Fitting a minibinder to a nucleotidyltransferase domain

How does a small helical protein meet a surface that mixes oily side chains, charged groups and exposed loop backbone? Covering nonpolar atoms is generally favorable, but polar atoms give up water when covered and need new partners. That is the problem posed by this site on a polymerase beta nucleotidyltransferase domain-containing protein from the Parcubacteria group. All structures and binding changes here are computed predictions, not observations.

Target sequence: MGKQEIKEKVREAIENSSFKNDIQKVSLFGSHLHETAKEDSDVDILVEFTPESHVGLLKYVEIQYTIEDHIQKKVDLLTPEGLSKFFRDKVINEAELIYER

Starting binder, 94 residues: SGHEAAARLLGLVAGVDPEVAEEFGRSFDLLSRLVNRVAEDPSDENIRADYEDNKSVAKAVIKFAASALLSGKITEETGDRMFENLTFAFRNMN

Modelled complex:
Amino acid sequence: MGKQEIKEKVREAIENSSFKNDIQKVSLFGSHLHETAKEDSDVDILVEFTPESHVGLLKYVEIQYTIEDHIQKKVDLLTPEGLSKFFRDKVINEAELIYER
Amino acid sequence: SGHEAAARLLGLVAGVDPEVAEEFGRSFDLLSRLVNRVAEDPSDENIRADYEDNKSVAKAVIKFAASALLSGKITEETGDRMFENLTFAFRNMN
């Protein structure tokens, strides 16, 4: 599955979901963005939630599993705070937009 | 250090029901694997290695917490508090 197909399928999963209004922005980063992914590489997804949302454990896992089920690949779902402070800004600047509210 | 962050997470969990604390205490062996080699040597190699190792720990803890929540061993409020504390610890280590 190529980068553009991953982005479109992830976008579809979010747009058809019950949680899209909790999401401000979703972007692709990592090996699938740079097209260096191995066959079994996790898909790295950067999610930014709206300030009004209250995303706890259950909703966070629901979001991850919903995307995984739609694209049939494992997903690393990360917020900006989950990125290393040493390369967080670079990742955010390089990430490619999938969905924005 | 990674041991200090794990101790803080264990301390926060220790205030819950003893049966719940025991379940999460057994799963906190994973939290003892949190590392902070960057604190001693902030090389690019250590930056990447710490991030990957600690991310694997965080994913394992989330998986255990979600399983405990779905099986009714913890409440949604307890799960959310643990999720918040894990996020705080992960941010401070990376």
């Amino acid at each position: 599955m190529g980068k553009q197909e991953i982005k479109e399928k992830v976008r579809e999963a979010i747009e058809n979901s019950s949680f899209k209004n909790d999401i401000q922005k979703v972007s692709l980063f990592g090996s699938h963005l740079h097209e260096t992914a191995k066959e079994d590489s996790d898909v790295d997804i950067l999610v930014e939630f709206t300030p009004e949302s209250h995303v706890g454990l259950l909703k966070y896992v629901e979001i991850q599993y919903t995307i995984e089920d739609h694209i049939q690949k494992k997903v690393d779902l990360l917020t900006p705070e989950g990125l290393s402070k040493f390369f967080r800004d670079k990742v955010i600047n390089e990430a490619e937009l999938i969905y924005e509210r | 250090s990674g041991h200090e962050a794990a101790a803080r997470l264990l301390g926060l969990v220790a205030g819950v029901d003893p049966e719940v604390a025991e379940e999460f205490g057994r799963s906190f062996d994973l939290l003892s694997r949190l590392v902070n080699r960057v604190a001693e040597d902030p090389s690019d190699e250590n930056i990447r290695a710490d991030y990957e190792d600690n991310k694997s720990v965080a994913k394992a803890v989330i998986k255990f917490a979600a399983s405990a929540l779905l099986s009714g061993k913890i409440t949604e409020e307890t799960g959310d508090r643990m999720f918040e504390n894990l996020t705080f610890a992960f941010r401070n280590m990376n």

Each variant makes one change to the working design, the best binder so far, and is compared with it. Residues belong to the binder unless marked as the target's.

What happens with leucine in place of Phe83? This ring on helix 4 rests against target Gly56, Leu57 and Tyr60.

Result: Predicted affinity falls sharply, and Phe83 stays. The variant has no reliably modelled binding position. Leucine is hydrophobic too, but probably cannot cover this patch as a broad, flat ring does.

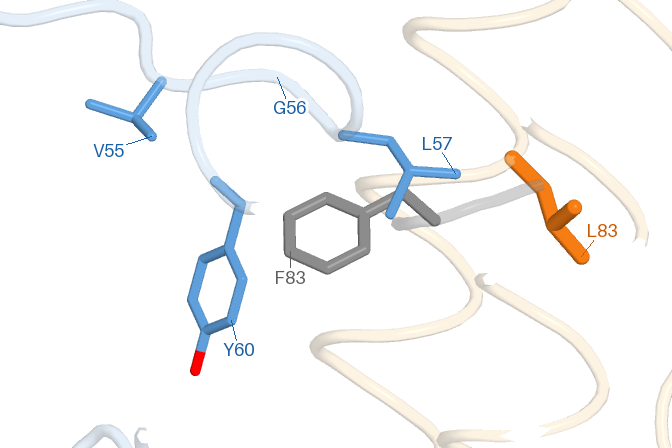
Leucine (orange) in place of Phe83 (gray), with target Val55, Gly56, Leu57 and Tyr60 in blue. Each close-up shows one of several predicted models, with close polar atoms joined by dashes; the description keeps to bonds found in a majority of the models.

How does tyrosine in place of Leu69 fare? The leucine, on helix 3, touches target Leu58.

Result: Predicted affinity is about the same, and the change is not kept. Tyrosine still meets target Leu58, while Ala65 settles against target Leu57. There seems to be room for a ring, but no reward for it.

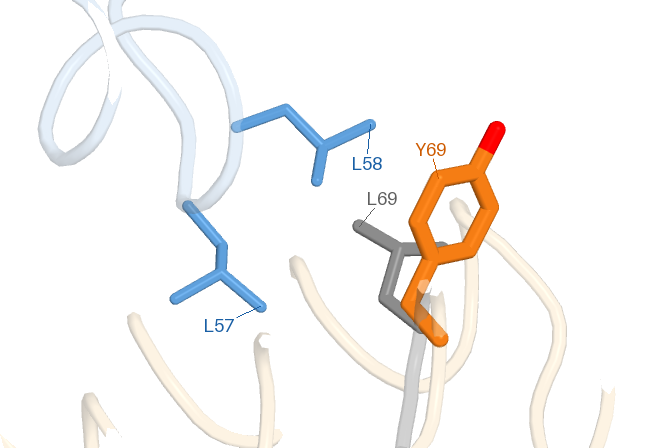
Tyrosine in place of Leu69, with target Leu57 and Leu58.

What about alanine in place of Lys55? From helix 3, the lysine lies against target Asp76 and Leu78, forming a salt bridge with the aspartate.

Result: The variant is a poorer predicted binder and is set aside. Its placement is uncertain. Alanine offers neither a charge for the aspartate nor a long stem for the leucine, and either loss could matter.

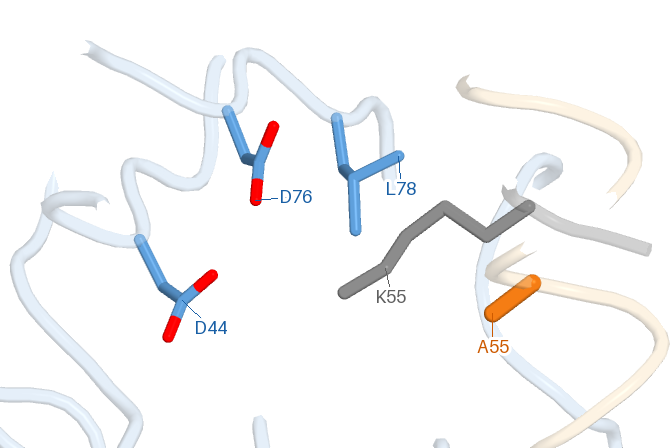
Alanine in place of Lys55, with target Asp44, Asp76 and Leu78.

What follows from isoleucine in place of Phe83, the ring lying on target Gly56, Leu57 and Tyr60?

Result: The change is predicted to destabilize the complex greatly, so it is dropped. No dependable arrangement emerges. Two aliphatic replacements now suggest that this spot needs the size or shape of the ring as well as its oiliness.

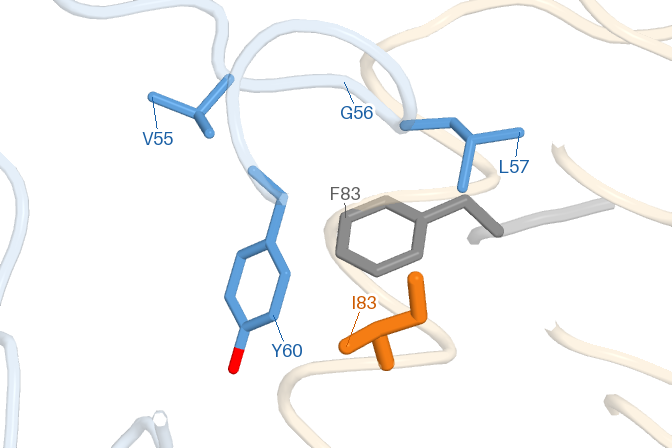
Isoleucine in place of Phe83, overlaid on the earlier design's pose, with target Val55, Gly56, Leu57 and Tyr60.

How does the complex respond to tyrosine in place of Asp80? This helix 4 aspartate touches target Gly56 and hydrogen-bonds to the backbone of target Leu57.

Result: Predicted affinity drops steeply, and Asp80 remains. The binder cannot be placed with confidence. A short carboxylate suits an exposed backbone NH, whereas a bulky ring probably crowds it.

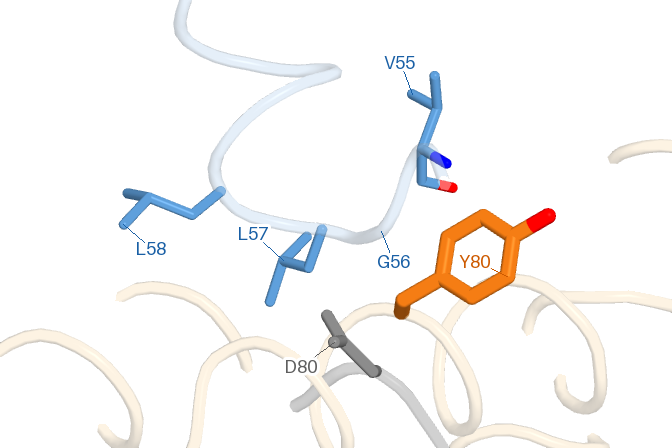
Tyrosine in place of Asp80, overlaid on the earlier design's pose, with target Val55, Gly56, Leu57 and Leu58.

What does tryptophan in place of Ala65 do? The alanine, on helix 3, only grazes target Leu57.

Result: This is a far poorer predicted binder, so alanine stays. No trustworthy model of the complex results. Light contact need not mean spare room, and the indole may simply be too large.

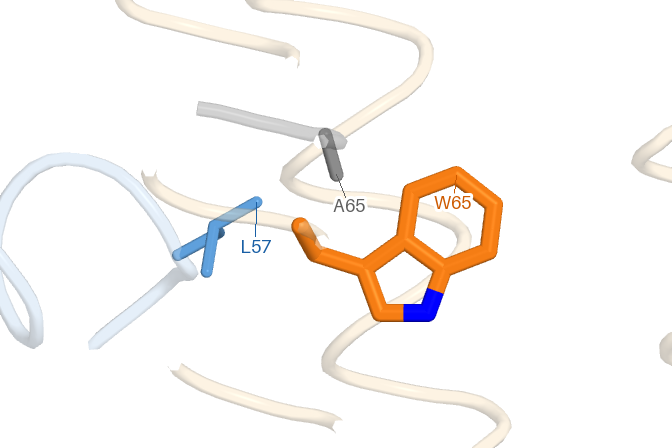
Tryptophan in place of Ala65, with target Leu57.

What comes of phenylalanine in place of Leu31, a helix 2 residue with no lasting contact with the target?

Result: Predicted affinity rises, and Phe31 joins the working design. It makes no lasting contact either. Elsewhere, Arg8 gains packing against target Tyr65 and a salt bridge to target Asp69, which the like-charged Glu4 also approaches. Asp80 loses its backbone bond, and Asn94 its packing on target Ser84. The ring may adjust how the helices sit, though the contacts do not establish the cause.

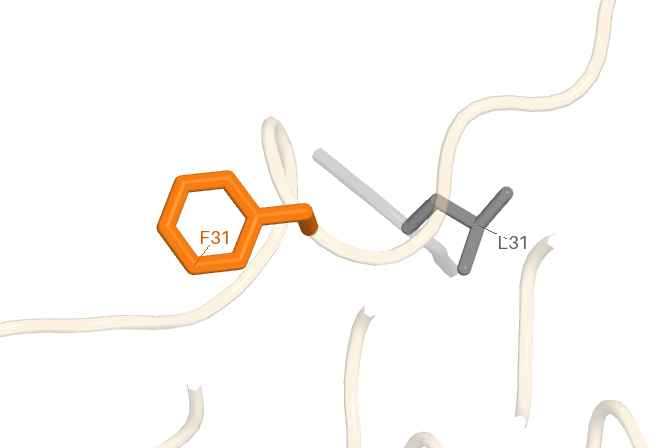
Phenylalanine in place of Leu31, with the old binder overlaid on the new pose and no target residue near enough to draw.

And leucine in place of Phe90? In the working design, this helix 4 ring leans on target Glu81.

Result: A large fall in predicted affinity leaves Phe90 in place. The variant's position is unresolved. The ring may brace the target loop or the binder's own helices in a way leucine cannot.

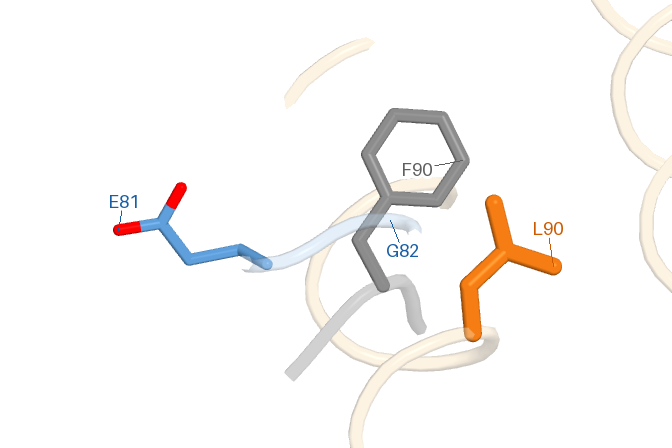
Leucine in place of Phe90, with target Glu81 and Gly82.

What is the effect of tyrosine in place of Arg8? The helix 1 arginine lies on target Tyr65 and pairs with target Glu68 and Asp69.

Result: The variant is a much poorer predicted binder and is discarded. Tyrosine finds no steady partner. Leu9 loses its packing on target Val61, and Lys55 its packing on target Asp76, although Asp80 regains its backbone bond. Removing a positive charge beside two acids plausibly contributes.

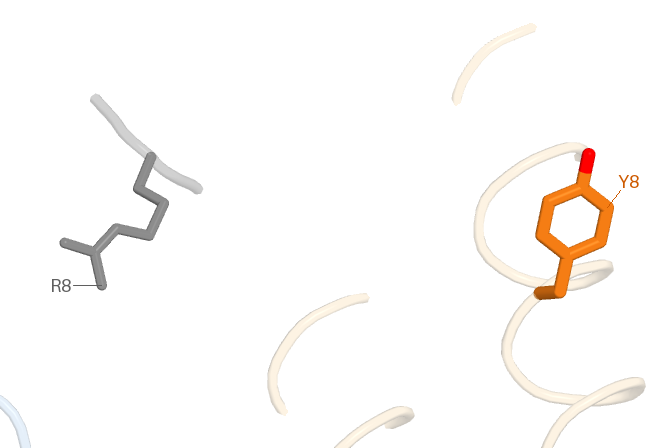
Tyrosine in place of Arg8, with the old binder overlaid on the new pose and no target residue near enough to draw.

How about arginine in place of Ala5, which sits on helix 1 against target Glu62 and Tyr65?

Result: Predicted affinity falls a long way, and Ala5 is retained. The modelled placement is unreliable. A nearby glutamate might seem to invite arginine, but the long side chain probably lacks space.

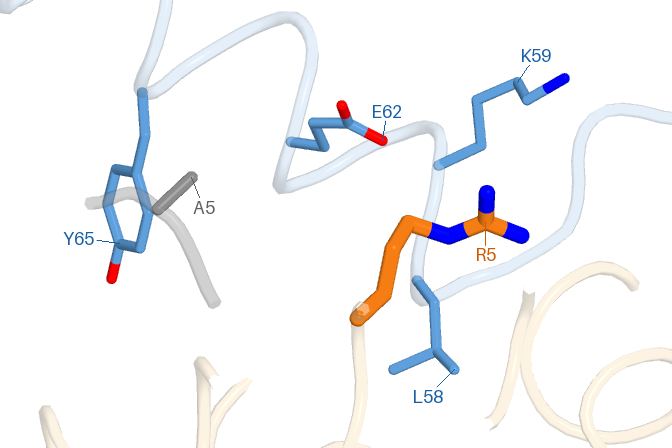
Arginine in place of Ala5, overlaid on the earlier design's pose, with target Leu58, Lys59, Glu62 and Tyr65.

What happens with valine in place of Leu69, the helix 3 neighbor of target Leu58?

Result: The change is predicted to stabilize the complex and is carried forward. Valine keeps that contact, Glu76 also reaches target Leu58, Asp80 bonds to the backbone of target Leu57 again, and the Asn94 backbone bonds to target Ser84. Arg8 lets go of target Tyr65 and Asp69, so those contacts appear dispensable here. Since tyrosine is tolerated, relief of crowding is an incomplete explanation, but the compact valine may allow better seating.

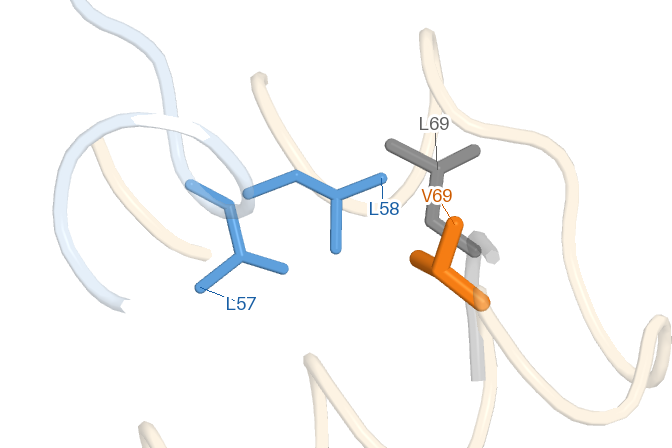
Valine in place of Leu69, with target Leu57 and Leu58.

What does methionine in place of Gly79 bring? This helix 4 glycine just brushes target Leu57.

Result: The variant is a far poorer predicted binder, and glycine stays. No clear binding arrangement is found. Methionine usually suits a helix better, but here its bulk may obstruct close packing.

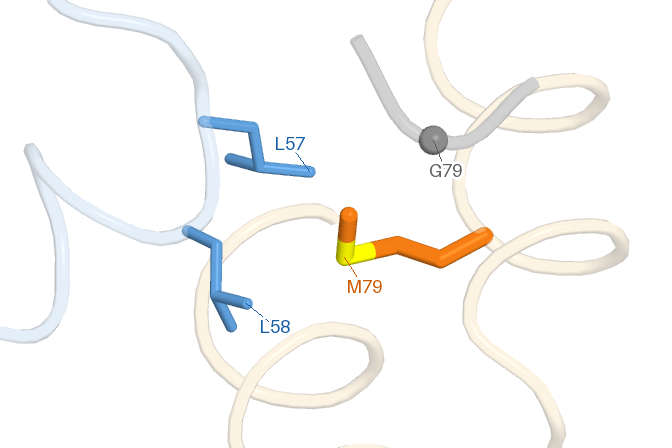
Methionine in place of Gly79, with target Leu57 and Leu58.

How does methionine in place of Ile47 compare? The isoleucine, on helix 3, nestles against target Phe86 and Phe87.

Result: Predicted affinity falls markedly, so Ile47 is kept. Methionine touches only target Phe87, and the hydrogen bonds from Asn94 to that loop rearrange. A branched, less flexible side chain may support the aromatic patch better.

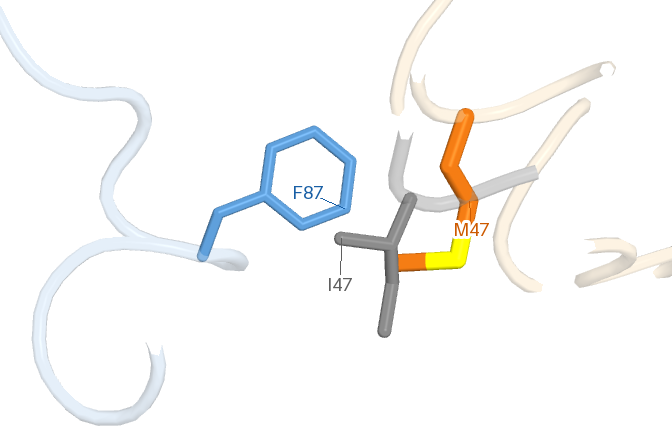
Methionine in place of Ile47, with target Phe87 and the old binder overlaid on the new pose.

What about glutamate in place of Lys55, which lies along target Leu78 and forms a salt bridge with target Asp76?

Result: The change is predicted to destabilize the complex severely and is rejected. The binder's placement becomes doubtful. Alanine only removes the positive charge, whereas glutamate probably adds repulsion, which would explain the larger penalty.

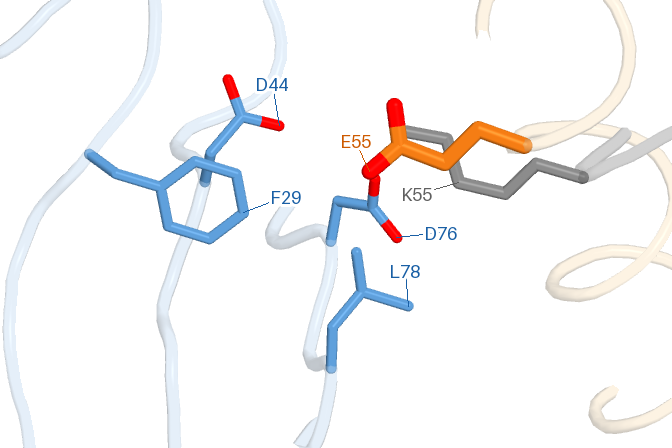
Glutamate in place of Lys55, with target Phe29, Asp44, Asp76 and Leu78.

What follows from aspartate in place of Thr87, a helix 4 residue with no consistent target partner?

Result: Predicted affinity hardly moves, and threonine stays. The aspartate sits near the like charge of target Glu81. Ala5 and Arg8 gain contact with target Tyr65, while Glu76 leaves target Leu58 and Asn94 loses its bond to target Ser84. Gains and losses may cancel.

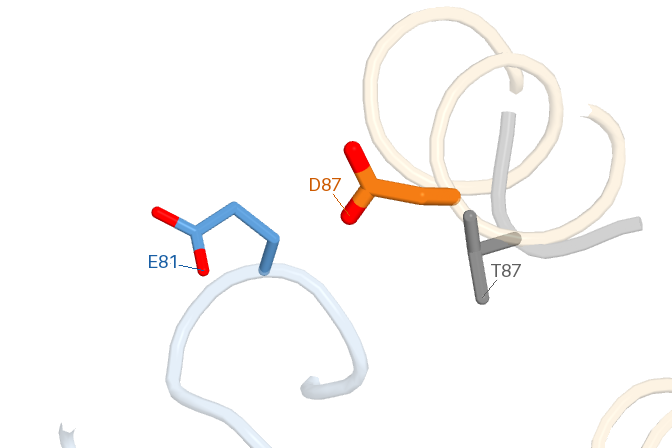
Aspartate in place of Thr87, with target Glu81.

How does alanine in place of Asp50 fare? This helix 3 aspartate has no consistent target partner either.

Result: The variant is a far better predicted binder and becomes the working design. Ala50 packs against target Phe87. Ala39 meets target Phe86, and target Lys90 gains contact with Ile47 and a salt bridge with the binder's Asp44. Meanwhile Ile47 leaves target Phe86, Arg48 leaves target Phe87, and Tyr51 leaves target Ser84. A methyl group can probably approach the ring without the cost of stripping water from a carboxylate, and alanine also favors a helix.

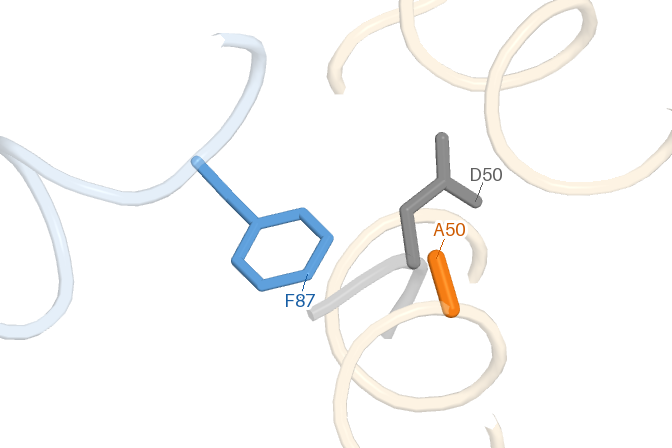
Alanine in place of Asp50, with target Phe87 and the old binder overlaid on the new pose.

What is the effect of alanine in place of Lys59? This helix 3 lysine forms salt bridges with target Asp42 and Asp76.

Result: Predicted affinity is essentially unchanged, and the working design keeps lysine. Alanine makes no steady contact, so both bridges vanish at little cost. Perhaps they barely outweigh the interactions those charges would have with water.

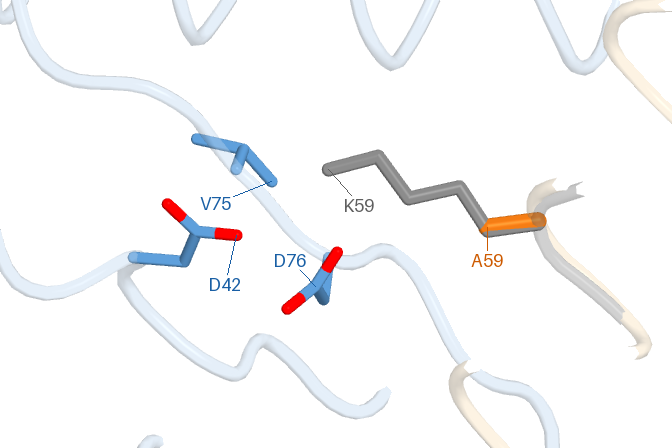
Alanine in place of Lys59, with target Asp42, Val75 and Asp76.

What comes of arginine in place of Lys55? The lysine now lies against target Asp44, Asp76 and Leu78, pairing with both acids.

Result: The variant is a comparable predicted binder and is not adopted. Arginine keeps the contacts with target Asp76 and Leu78, gives up target Asp44, and hydrogen-bonds to the backbone of target Leu77. Glu52 no longer sits near the like-charged target Asp44. All three replacements fit a preference for a long, positive side chain.

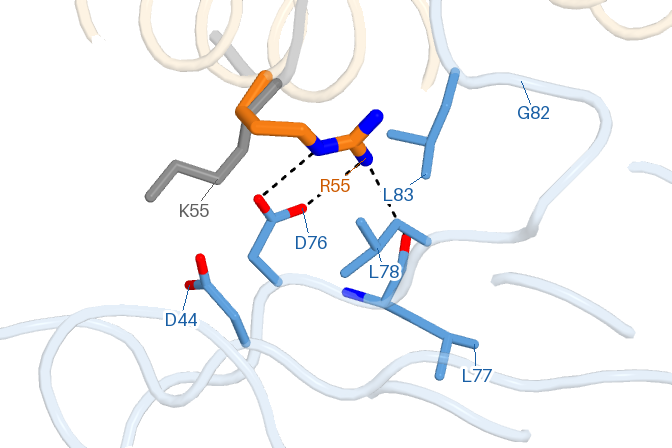
Arginine in place of Lys55, with target Asp44, Asp76, Leu77, Leu78, Gly82 and Leu83.

The best design overall carries phenylalanine in place of Leu31, alanine in place of Asp50 and valine in place of Leu69. It is a far better predicted binder than the start, with a confidently modelled interface.

Its sequence: SGHEAAARLLGLVAGVDPEVAEEFGRSFDLFSRLVNRVAEDPSDENIRAAYEDNKSVAKAVIKFAASAVLSGKITEETGDRMFENLTFAFRNMN

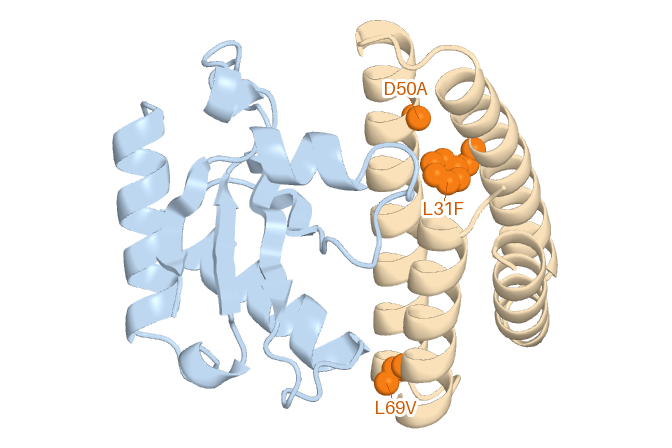
The whole final complex, with the target pale blue, the binder pale orange and the side chains that differ from the start as orange spheres.

What, then, does this target want? Around target Gly56, Leu57, Leu58 and Tyr60, the predictions favor an aromatic ring at binder position 83, a short hydrogen-bond acceptor at 80, a compact valine at 69, and very small residues at 65 and 79. Beside target Phe87, they favor branched isoleucine at 47 and small, nonpolar alanine at 50. Tyr51 and Asn54 also line this region, though no variant tests them. The patch around target Asp76 and Leu78 calls for lysine or arginine at binder position 55, while the charge at 59 appears optional.

Elsewhere in the binder, the predictions prefer phenylalanine to leucine at 31 and 90, and arginine to tyrosine at 8. They argue against bulk at 5, 65, 79 and 80, against acids at 50 and 55, and against assuming that one hydrophobic side chain can stand in for another.